User: The target is a DUF4031 domain-containing protein from Pseudomonadota.

Target sequence: MTVYVDNEQIQWRGKLWCHMVADTLPELHEFAQKLGLRRSWFQDHGQYWHYDITVSKRNMALALGAVPGDKRTIVTCAKKLKEEN

Starting antibody Fv, numbered sequentially along each chain: VH: DVQLQESGPSLVKPSQTLSLTCSVTGDSISDGYWSWIRKFPGNRLEYMGYVWGDGIAYYNPSLKSRISITRDTSKNQYYLDLNSVTTEDTATYYCANETLEYWGQGTLVTVSA VL: DIVLTQSPATLSVTPGNSVSLSCRASQSVEKKLHWYQQKSHESPRLLIKYAKKLVSGIPSRFSGSGSGTDFTLSINSVETEDFGMYFCQQSYSDLDTFGGGTKLEIK

A model of the two together, with the target as the first chain:
Amino acid sequence: MTVYVDNEQIQWRGKLWCHMVADTLPELHEFAQKLGLRRSWFQDHGQYWHYDITVSKRNMALALGAVPGDKRTIVTCAKKLKEEN
Amino acid sequence: DVQLQESGPSLVKPSQTLSLTCSVTGDSISDGYWSWIRKFPGNRLEYMGYVWGDGIAYYNPSLKSRISITRDTSKNQYYLDLNSVTTEDTATYYCANETLEYWGQGTLVTVSA
Amino acid sequence: DIVLTQSPATLSVTPGNSVSLSCRASQSVEKKLHWYQQKSHESPRLLIKYAKKLVSGIPSRFSGSGSGTDFTLSINSVETEDFGMYFCQQSYSDLDTFGGGTKLEIK
Repeated sequence: MTVYVDNEQIQWRGKLWCHMVADTLPELHEFAQKLGLRRSWFQDHGQYWHYDITVSKRNMALALGAVPGDKRTIVTCAKKLKEEN
Repeated sequence: DVQLQESGPSLVKPSQTLSLTCSVTGDSISDGYWSWIRKFPGNRLEYMGYVWGDGIAYYNPSLKSRISITRDTSKNQYYLDLNSVTTEDTATYYCANETLEYWGQGTLVTVSA
Repeated sequence: DIVLTQSPATLSVTPGNSVSLSCRASQSVEKKLHWYQQKSHESPRLLIKYAKKLVSGIPSRFSGSGSGTDFTLSINSVETEDFGMYFCQQSYSDLDTFGGGTKLEIK
């Protein structure tokens, strides 16, 4: 069971953002809590359920055992999170 | 359960600096970013800017030469300074959280000689 | 800046009737469009987030639809407490912007 982060670095509101997903919602939320993310930052408004994380938080996520994910992995996981929950 | 409350003077003279404080309870301003919005007579809302918990701020370009938004995480407060005000800055000023779901009560600031 | 154009500017309605309020964005904001109600001497109240998600505690007679550039707030069977100003707001860009508002008033 794995947490994945991309490296898109989308500029928004003065920061650079990447996406974080996981194989299951419990893993994703538990890992997000370890990163100090709020549950309310979880994006569940569309087809792709995920957290947005800054580059700084991405670096922490990798140090805590998250795995770099390519776009296909991120999209597949994000859709599966919605479909199974 | 998040509460925000604006405080500061209700009357400011032209050319002076308008300074307001937002006090936050029920949440830490170290997380996310925190906004200032104002409403002019005639019901026009203007987003003024925000400050992140780490101090990075963004300002409405129309105000950029005159505005400063800062914070003090130890007091759980953040601040608006608007320099060189004119009567056109007369408005009700609101602080709000990042999702704009929780707003302060608003404080009317009148700029008048 | 992303300009939000609300129409009509004023909408007169008899309680019990249904209304729709329009918000149009100058460019796509995807689903990052939110609706607020503001009554006299009160702070704005968030009604709908992300185009169509009803906020907890808001009556189900409120609903939202749209994506991209065209958005609608609908109020089914308007009640007397619903009169006031309605604003749309986008969070897509680095700068939030608001529409000019629609005043909902009793006919």

Model: Every structure and binding outcome here comes from prediction, and nothing has been measured.

User: Heavy-chain D54 forms a salt bridge with target K15. What does D54S do?

Model: Predicted affinity falls sharply, and no reliable binding pose emerges. Serine is shorter and uncharged, so the likely cause is the lost charge pairing with the lysine. The starting design remains the parent sequence.

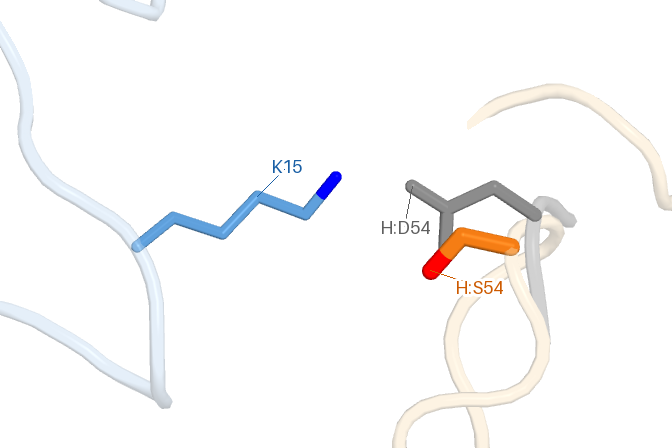
Heavy-chain D54S near target K15, with the old side chain gray, the new one orange and target residues blue. Each close-up shows one of several predicted models, with close polar atoms joined by dashes; the text goes by what most predictions agree on, which may be fewer bonds.

User: What about heavy-chain E98G? The glutamate hydrogen-bonds to target W41.

Model: Predicted binding is much weaker, with no dependable pose, and the substitution is dropped. Glycine has no side chain to accept that hydrogen bond, and it may also loosen CDR-H3.

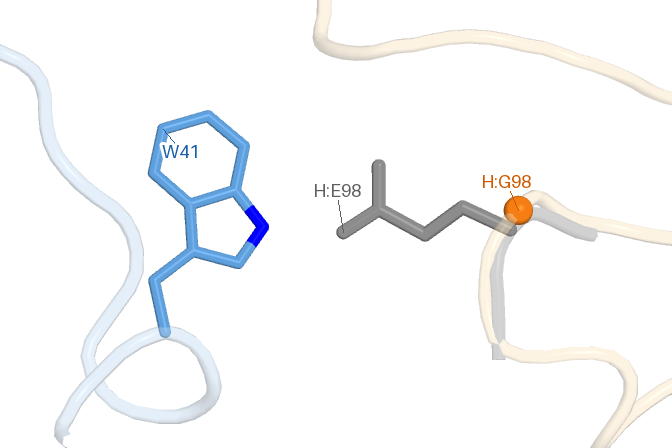
Heavy-chain E98G overlaid on the parent's pose, with target W41.

User: Light-chain K32, in CDR-L1, makes no consistent contact with the target. How does K32R fare?

Model: Computed binding goes up, and this design becomes the parent sequence. The arginine grazes target Q43 and D52. It keeps the positive charge and reaches a little farther, which may help, though such faint contacts explain little.

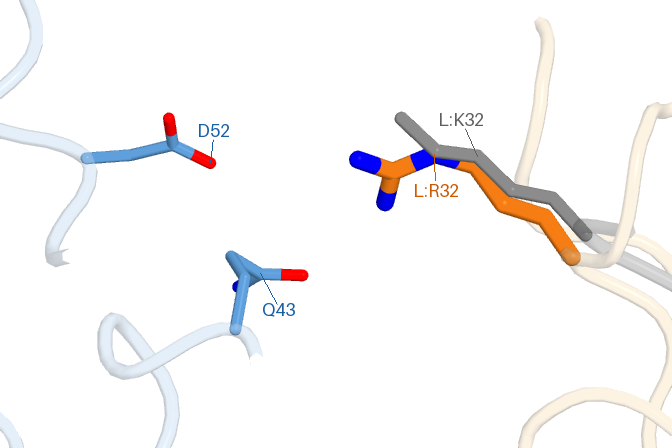
Light-chain K32R with target Q43 and D52.

User: What happens with heavy-chain D31I/E98G and light-chain D94A/D96S? On the heavy chain, D31 has a backbone hydrogen bond to target R38, and E98 now hydrogen-bonds to target S40 and W41. Light-chain D94 rests against target R13 and bonds to its backbone, while light-chain D96 forms a salt bridge with it.

Model: Predicted affinity falls steeply, the complex cannot be placed reliably, and the parent sequence stays. Heavy-chain E98G was already damaging alone. Stripping acids from around the target's arginines plausibly adds to the harm, but the effects cannot be separated.

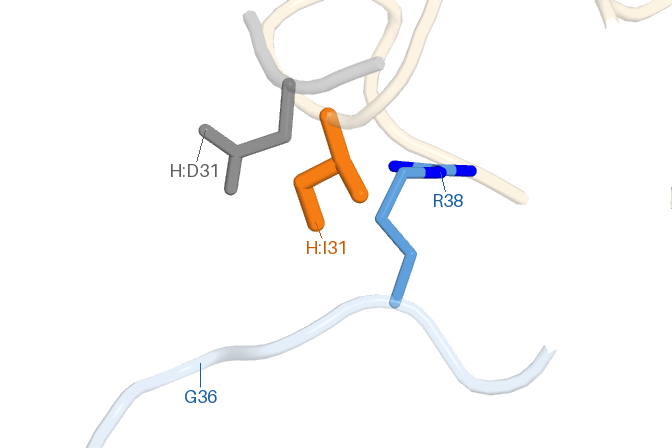
Heavy-chain D31I overlaid on the parent's pose, with target G36 and R38.

User: And heavy-chain D31N/W52F/I56A with light-chain Y92H? Besides the heavy-chain D31 bond to target R38, heavy-chain W52 bonds to the target R13 backbone and lies against target K15 and W17. Heavy-chain I56 brushes target G14 and K15, and light-chain Y92 has a backbone hydrogen bond to target W12.

Model: Computed binding goes far down, without a credible pose, so none of these is kept. Heavy-chain W52F is a reasonable suspect, since phenylalanine has a smaller ring and no NH to donate a hydrogen bond.

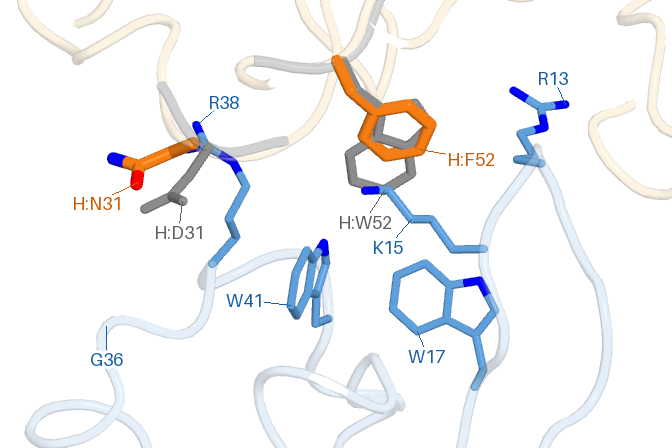
Heavy-chain D31N/W52F overlaid on the parent's pose, with target R13, K15, W17 and R38.

User: How about heavy-chain S28E/D31W/W52H with light-chain Y92F? Heavy-chain S28 only skims target R38, and the others have the contacts just described.

Model: The parent sequence stays, because predicted binding is far weaker and the pose is unresolved. Histidine at heavy-chain 52 can donate a hydrogen bond but offers less surface to target K15 and W17. Ring size may therefore matter, although the accompanying substitutions could also be responsible.

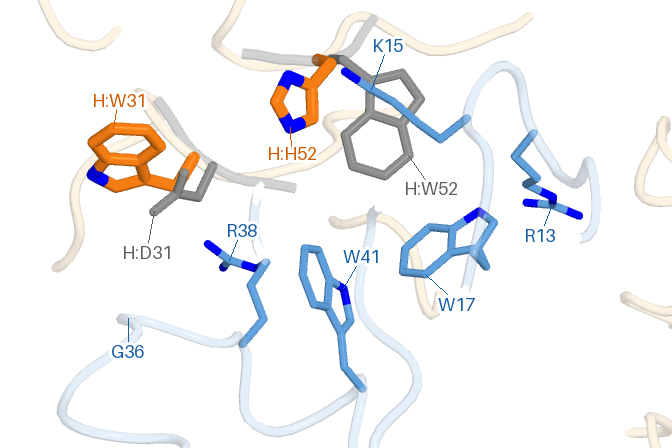
Heavy-chain D31W/W52H overlaid on the parent's pose, with target R13, K15, W17 and R38.

User: What comes of heavy-chain I56L/E98N with light-chain R32N? Heavy-chain I56 grazes target G14 and K15, heavy-chain E98 bonds to target S40 and W41, and light-chain R32 grazes target Q43 and D52.

Model: Predicted affinity falls a long way, leaving no trustworthy pose, and the design is set aside. Asparagine is polar but shorter than glutamate and neutral, so heavy-chain 98 may need both reach and charge. Losing the light-chain arginine could contribute too.

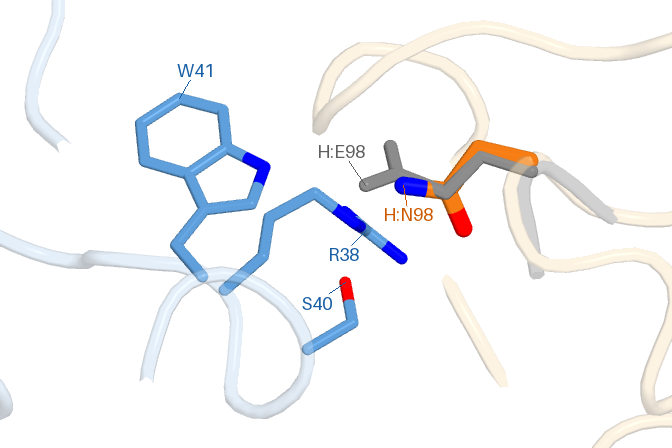
Heavy-chain E98N overlaid on the parent's pose, with target R38, S40 and W41.

User: Consider heavy-chain Y50F/D54N with light-chain Y50L/S91Y. Heavy-chain Y50 lies against target R13 and bonds to its backbone, and heavy-chain D54 pairs with target K15. Light-chain Y50 rests on target H45, while light-chain S91 skims target W12 and R13.

Model: Computed binding drops heavily, no pose is convincing, and the parent sequence is unchanged. The heavy chain loses a hydrogen-bonding hydroxyl and the charge facing target K15. The light chain loses a ring beside target H45 and gains bulk near target W12. Any of these could hurt.

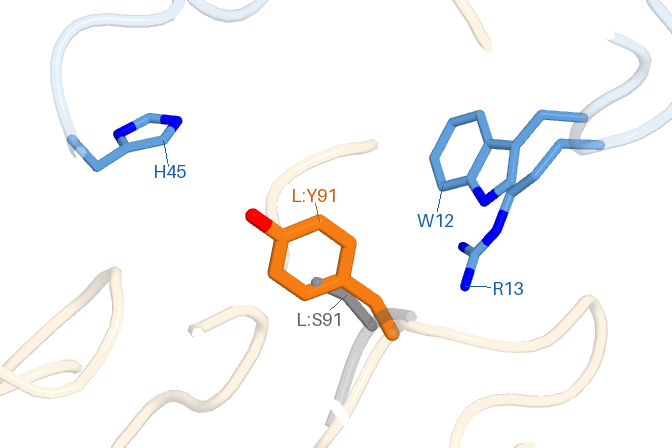
Light-chain S91Y overlaid on the parent's pose, with target W12, R13 and H45.

User: What about heavy-chain Y50L/D54G with light-chain Y92D? The old residues contact target R13, K15 and W12, respectively.

Model: Predicted binding is much weaker here too, with no settled pose, and nothing carries forward. Serine, asparagine and glycine at heavy-chain 54 all accompany large losses, consistent with a need for the acid, though only serine was tried alone.

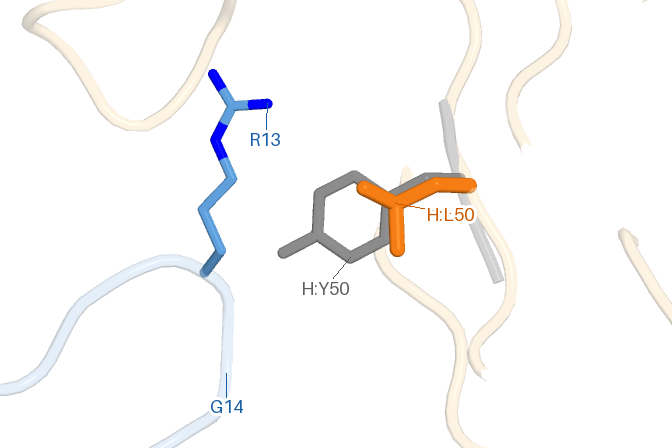
Heavy-chain Y50L overlaid on the parent's pose, with target R13 and G14.

User: Heavy-chain T99, in CDR-H3, lightly touches target S40. What does T99H do?

Model: Predicted affinity falls, so the parent sequence keeps threonine. The histidine finds no lasting target contact. Its ring may fit poorly among these particular neighbors, but losing so faint a contact hardly explains the result.

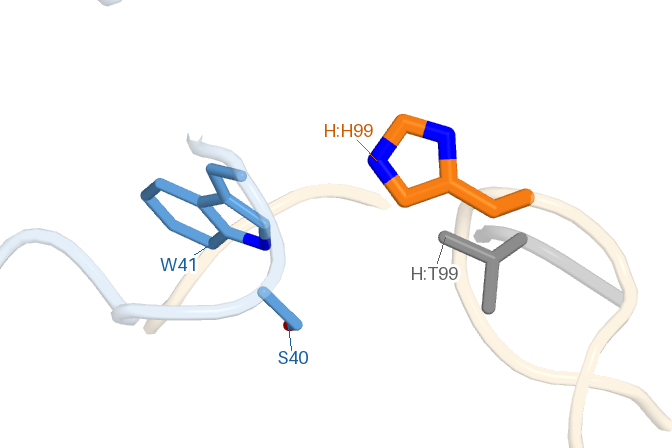
Heavy-chain T99H with target S40 and W41.

User: How does heavy-chain Y33W with light-chain S91D/Y92K/S93T fare? Heavy-chain Y33 lies against target W12 and R13 and hydrogen-bonds to the arginine. Light-chain S91 skims both, while light-chain Y92 and S93 make backbone hydrogen bonds to target W12 and R13, respectively.

Model: Predicted binding is stronger, and all of these enter the parent sequence. Heavy-chain W33 gives up the hydrogen bond but spans target W12, R13 and W17. Light-chain D91 gains a backbone bond to target W12, and light-chain K92 and T93 preserve the earlier backbone bonds. Elsewhere, heavy-chain Y50 bonds to the target G14 backbone, heavy-chain E98 settles against target R38, and light-chain R32 meets target W12. Fuller coverage of the target's tryptophans is a plausible reason, but no single substitution can be credited.

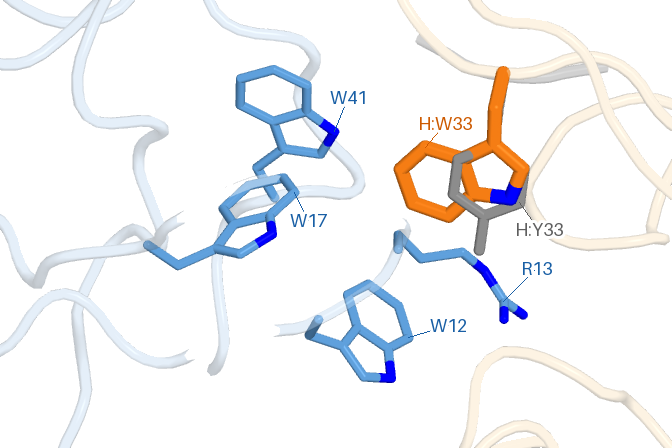
Heavy-chain Y33W with target W12, R13, W17 and W41.

User: Heavy-chain D27, in CDR-H1, forms a salt bridge with target R38. What about D27W?

Model: Computed binding goes down, and the aspartate stays. Tryptophan lies against target R38 but cannot balance its charge, which probably makes it a poor trade. Other contacts also vanish: heavy-chain Y50 with target G14, heavy-chain E98 with target R38, and a salt bridge from light-chain D94 to target R13.

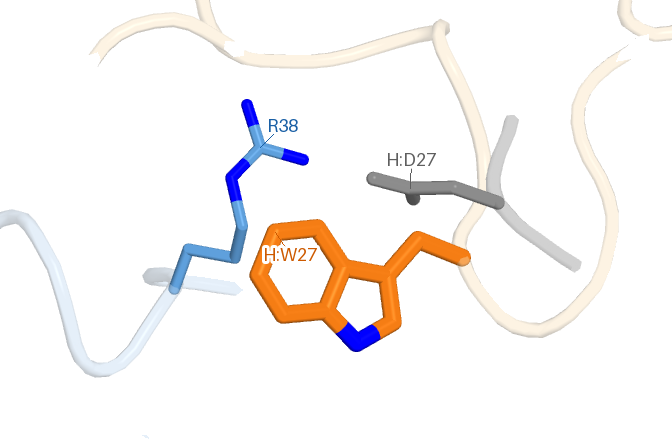
Heavy-chain D27W with target R38.

User: In the current parent sequence, heavy-chain D31 forms a salt bridge with target K57. What does D31E do?

Model: Predicted affinity is essentially unchanged, so it is not adopted. Glutamate keeps the salt bridge and also rests against target R38. Either acid seems to serve here.

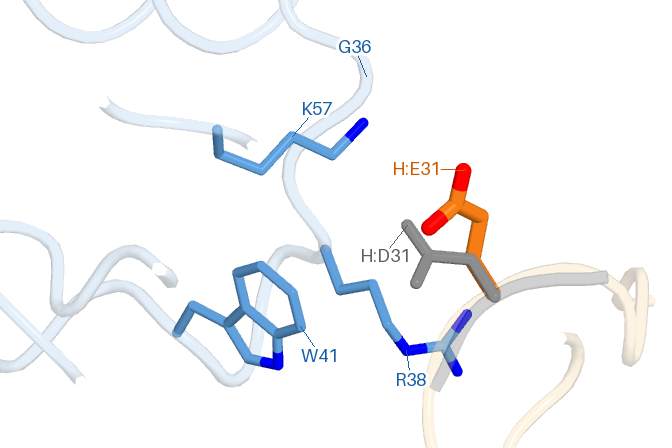
Heavy-chain D31E with target R38, W41 and K57.

User: And heavy-chain I56A alone, where the isoleucine brushes target G14 and K15?

Model: Computed binding holds about level, and the parent sequence keeps isoleucine. Alanine makes no consistent contact, while heavy-chain D31 comes to rest against target R38. The isoleucine apparently contributes little, suggesting that the earlier loss involving I56A came from the accompanying substitutions.

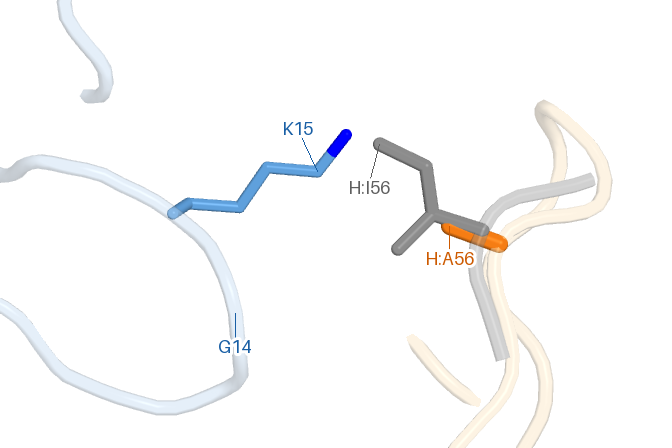
Heavy-chain I56A with target G14 and K15.

User: What happens with heavy-chain S28T/T99H/L100F? S28 skims target R38, T99 skims target S40, and L100 has no regular target contact.

Model: Predicted affinity rises, making this the parent sequence. Heavy-chain T28 still skims target R38, heavy-chain H99 grazes target W12 and S40, and heavy-chain F100 makes no steady contact. On the light chain, K53 trades its salt bridge with target D44 for contact with target H45, D91 settles against target W12, and K92 and D94 lose backbone bonds. These shifts do not clearly explain the gain. T99H alone was unfavorable in an earlier parent sequence, so its effect may depend on its neighbors, or the other substitutions may outweigh it.

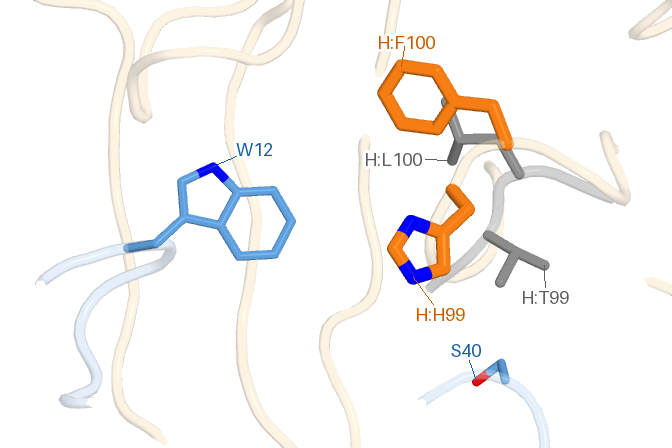
Heavy-chain T99H/L100F with target W12 and S40.

User: How about heavy-chain W52R/E98L with light-chain T93S? Heavy-chain W52 bonds to the target R13 backbone and lies against target K15, W17 and W41. Heavy-chain E98 now forms a salt bridge with target R38 alongside its bonds to target S40 and W41. Light-chain T93 has a backbone bond to target R13.

Model: Predicted binding is far weaker, with no reliable pose, and the design is dropped. Arginine brings positive charge near target R13 and K15, and leucine cannot make the glutamate's polar contacts. These are likelier causes than the light-chain serine, which earlier parent sequences carried.

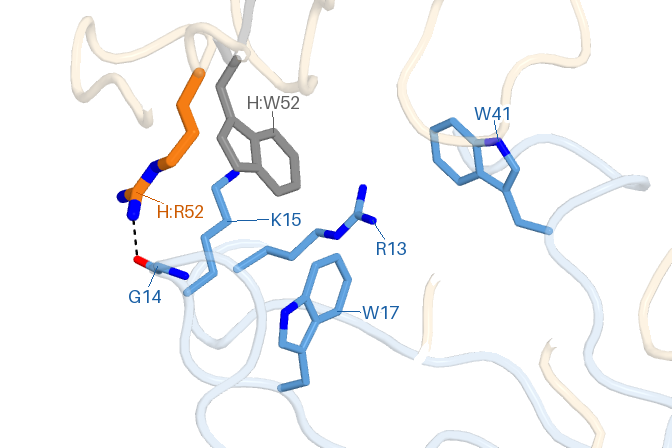
Heavy-chain W52R overlaid on the parent's pose, with target R13, K15, W17 and W41.

User: What about heavy-chain D27W/D31T with light-chain K53Y/K92M? Heavy-chain D27 pairs with target R38, and heavy-chain D31 rests against it. Light-chain K53 bonds to the target D44 backbone and touches target H45, while light-chain K92 grazes target W12.

Model: Computed binding goes down, so the parent sequence stands. Heavy-chain W27 covers target G36, L37 and R38, and heavy-chain T31 meets target W41. Light-chain Y53 lies against target H45 and G46, light-chain M92 still grazes target W12, and light-chain K49 gains a salt bridge with target D44. However, the salt bridge from heavy-chain 27 is gone, and heavy-chain E98 no longer nestles against target R38. As with D27W alone, added surface apparently fails to replace charge pairing, though the other substitutions may contribute.

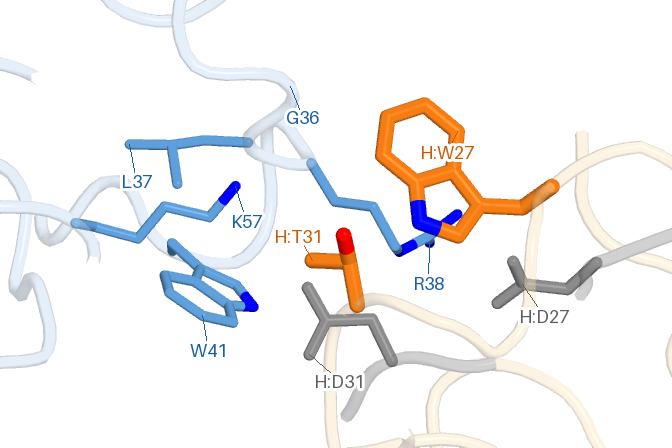
Heavy-chain D27W/D31T with target G36, L37, R38, W41 and K57.

User: Which design is best overall?

Model: It carries heavy-chain S28T/Y33W/T99H/L100F and light-chain K32R/S91D/Y92K/S93T. Its predicted binding is far stronger than the starting design's, with moderate confidence in the modelled interface.

Final sequence: VH: DVQLQESGPSLVKPSQTLSLTCSVTGDTISDGWWSWIRKFPGNRLEYMGYVWGDGIAYYNPSLKSRISITRDTSKNQYYLDLNSVTTEDTATYYCANEHFEYWGQGTLVTVSA VL: DIVLTQSPATLSVTPGNSVSLSCRASQSVEKRLHWYQQKSHESPRLLIKYAKKLVSGIPSRFSGSGSGTDFTLSINSVETEDFGMYFCQQDKTDLDTFGGGTKLEIK

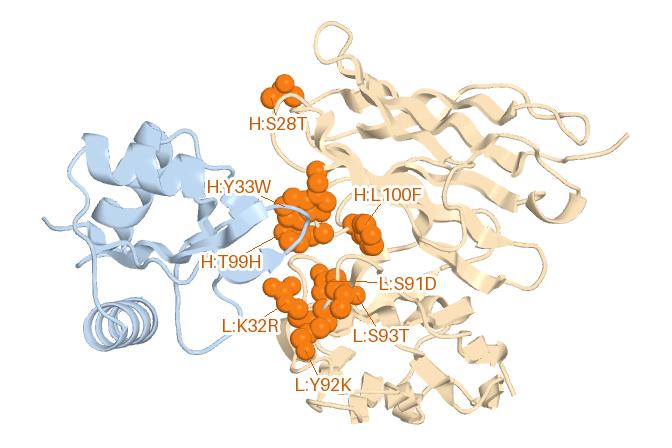
The final complex, with the target pale blue, the binder pale orange and side chains that differ from the start as orange spheres.

User: What does this target want from a binder?

Model: The predictions favor acids facing its basic residues: heavy-chain D54 for target K15, heavy-chain D27 and E98 for target R38, and light-chain D94 and D96 for target R13. Heavy-chain E98 also bonds to target S40 and W41. Single substitutions support the heavy-chain acids, while the light-chain pair was changed only in a group.

They also favor large aromatics around target W12, R13, K15 and W17, supplied by heavy-chain W33, Y50 and W52, with the latter two bonding to the target backbone. That evidence comes from contacts and combined substitutions. On the light chain, R32 is preferred to lysine, D91 and T93 provide backbone bonds, and Y50 and K53 cover target H45.

Heavy-chain 31 accepts either acid, and heavy-chain 56 tolerates alanine. The predictions argue against neutralizing heavy-chain D54 or E98, trading heavy-chain D27 for hydrophobic bulk and, less directly, giving heavy-chain 52 a smaller ring or a positive charge.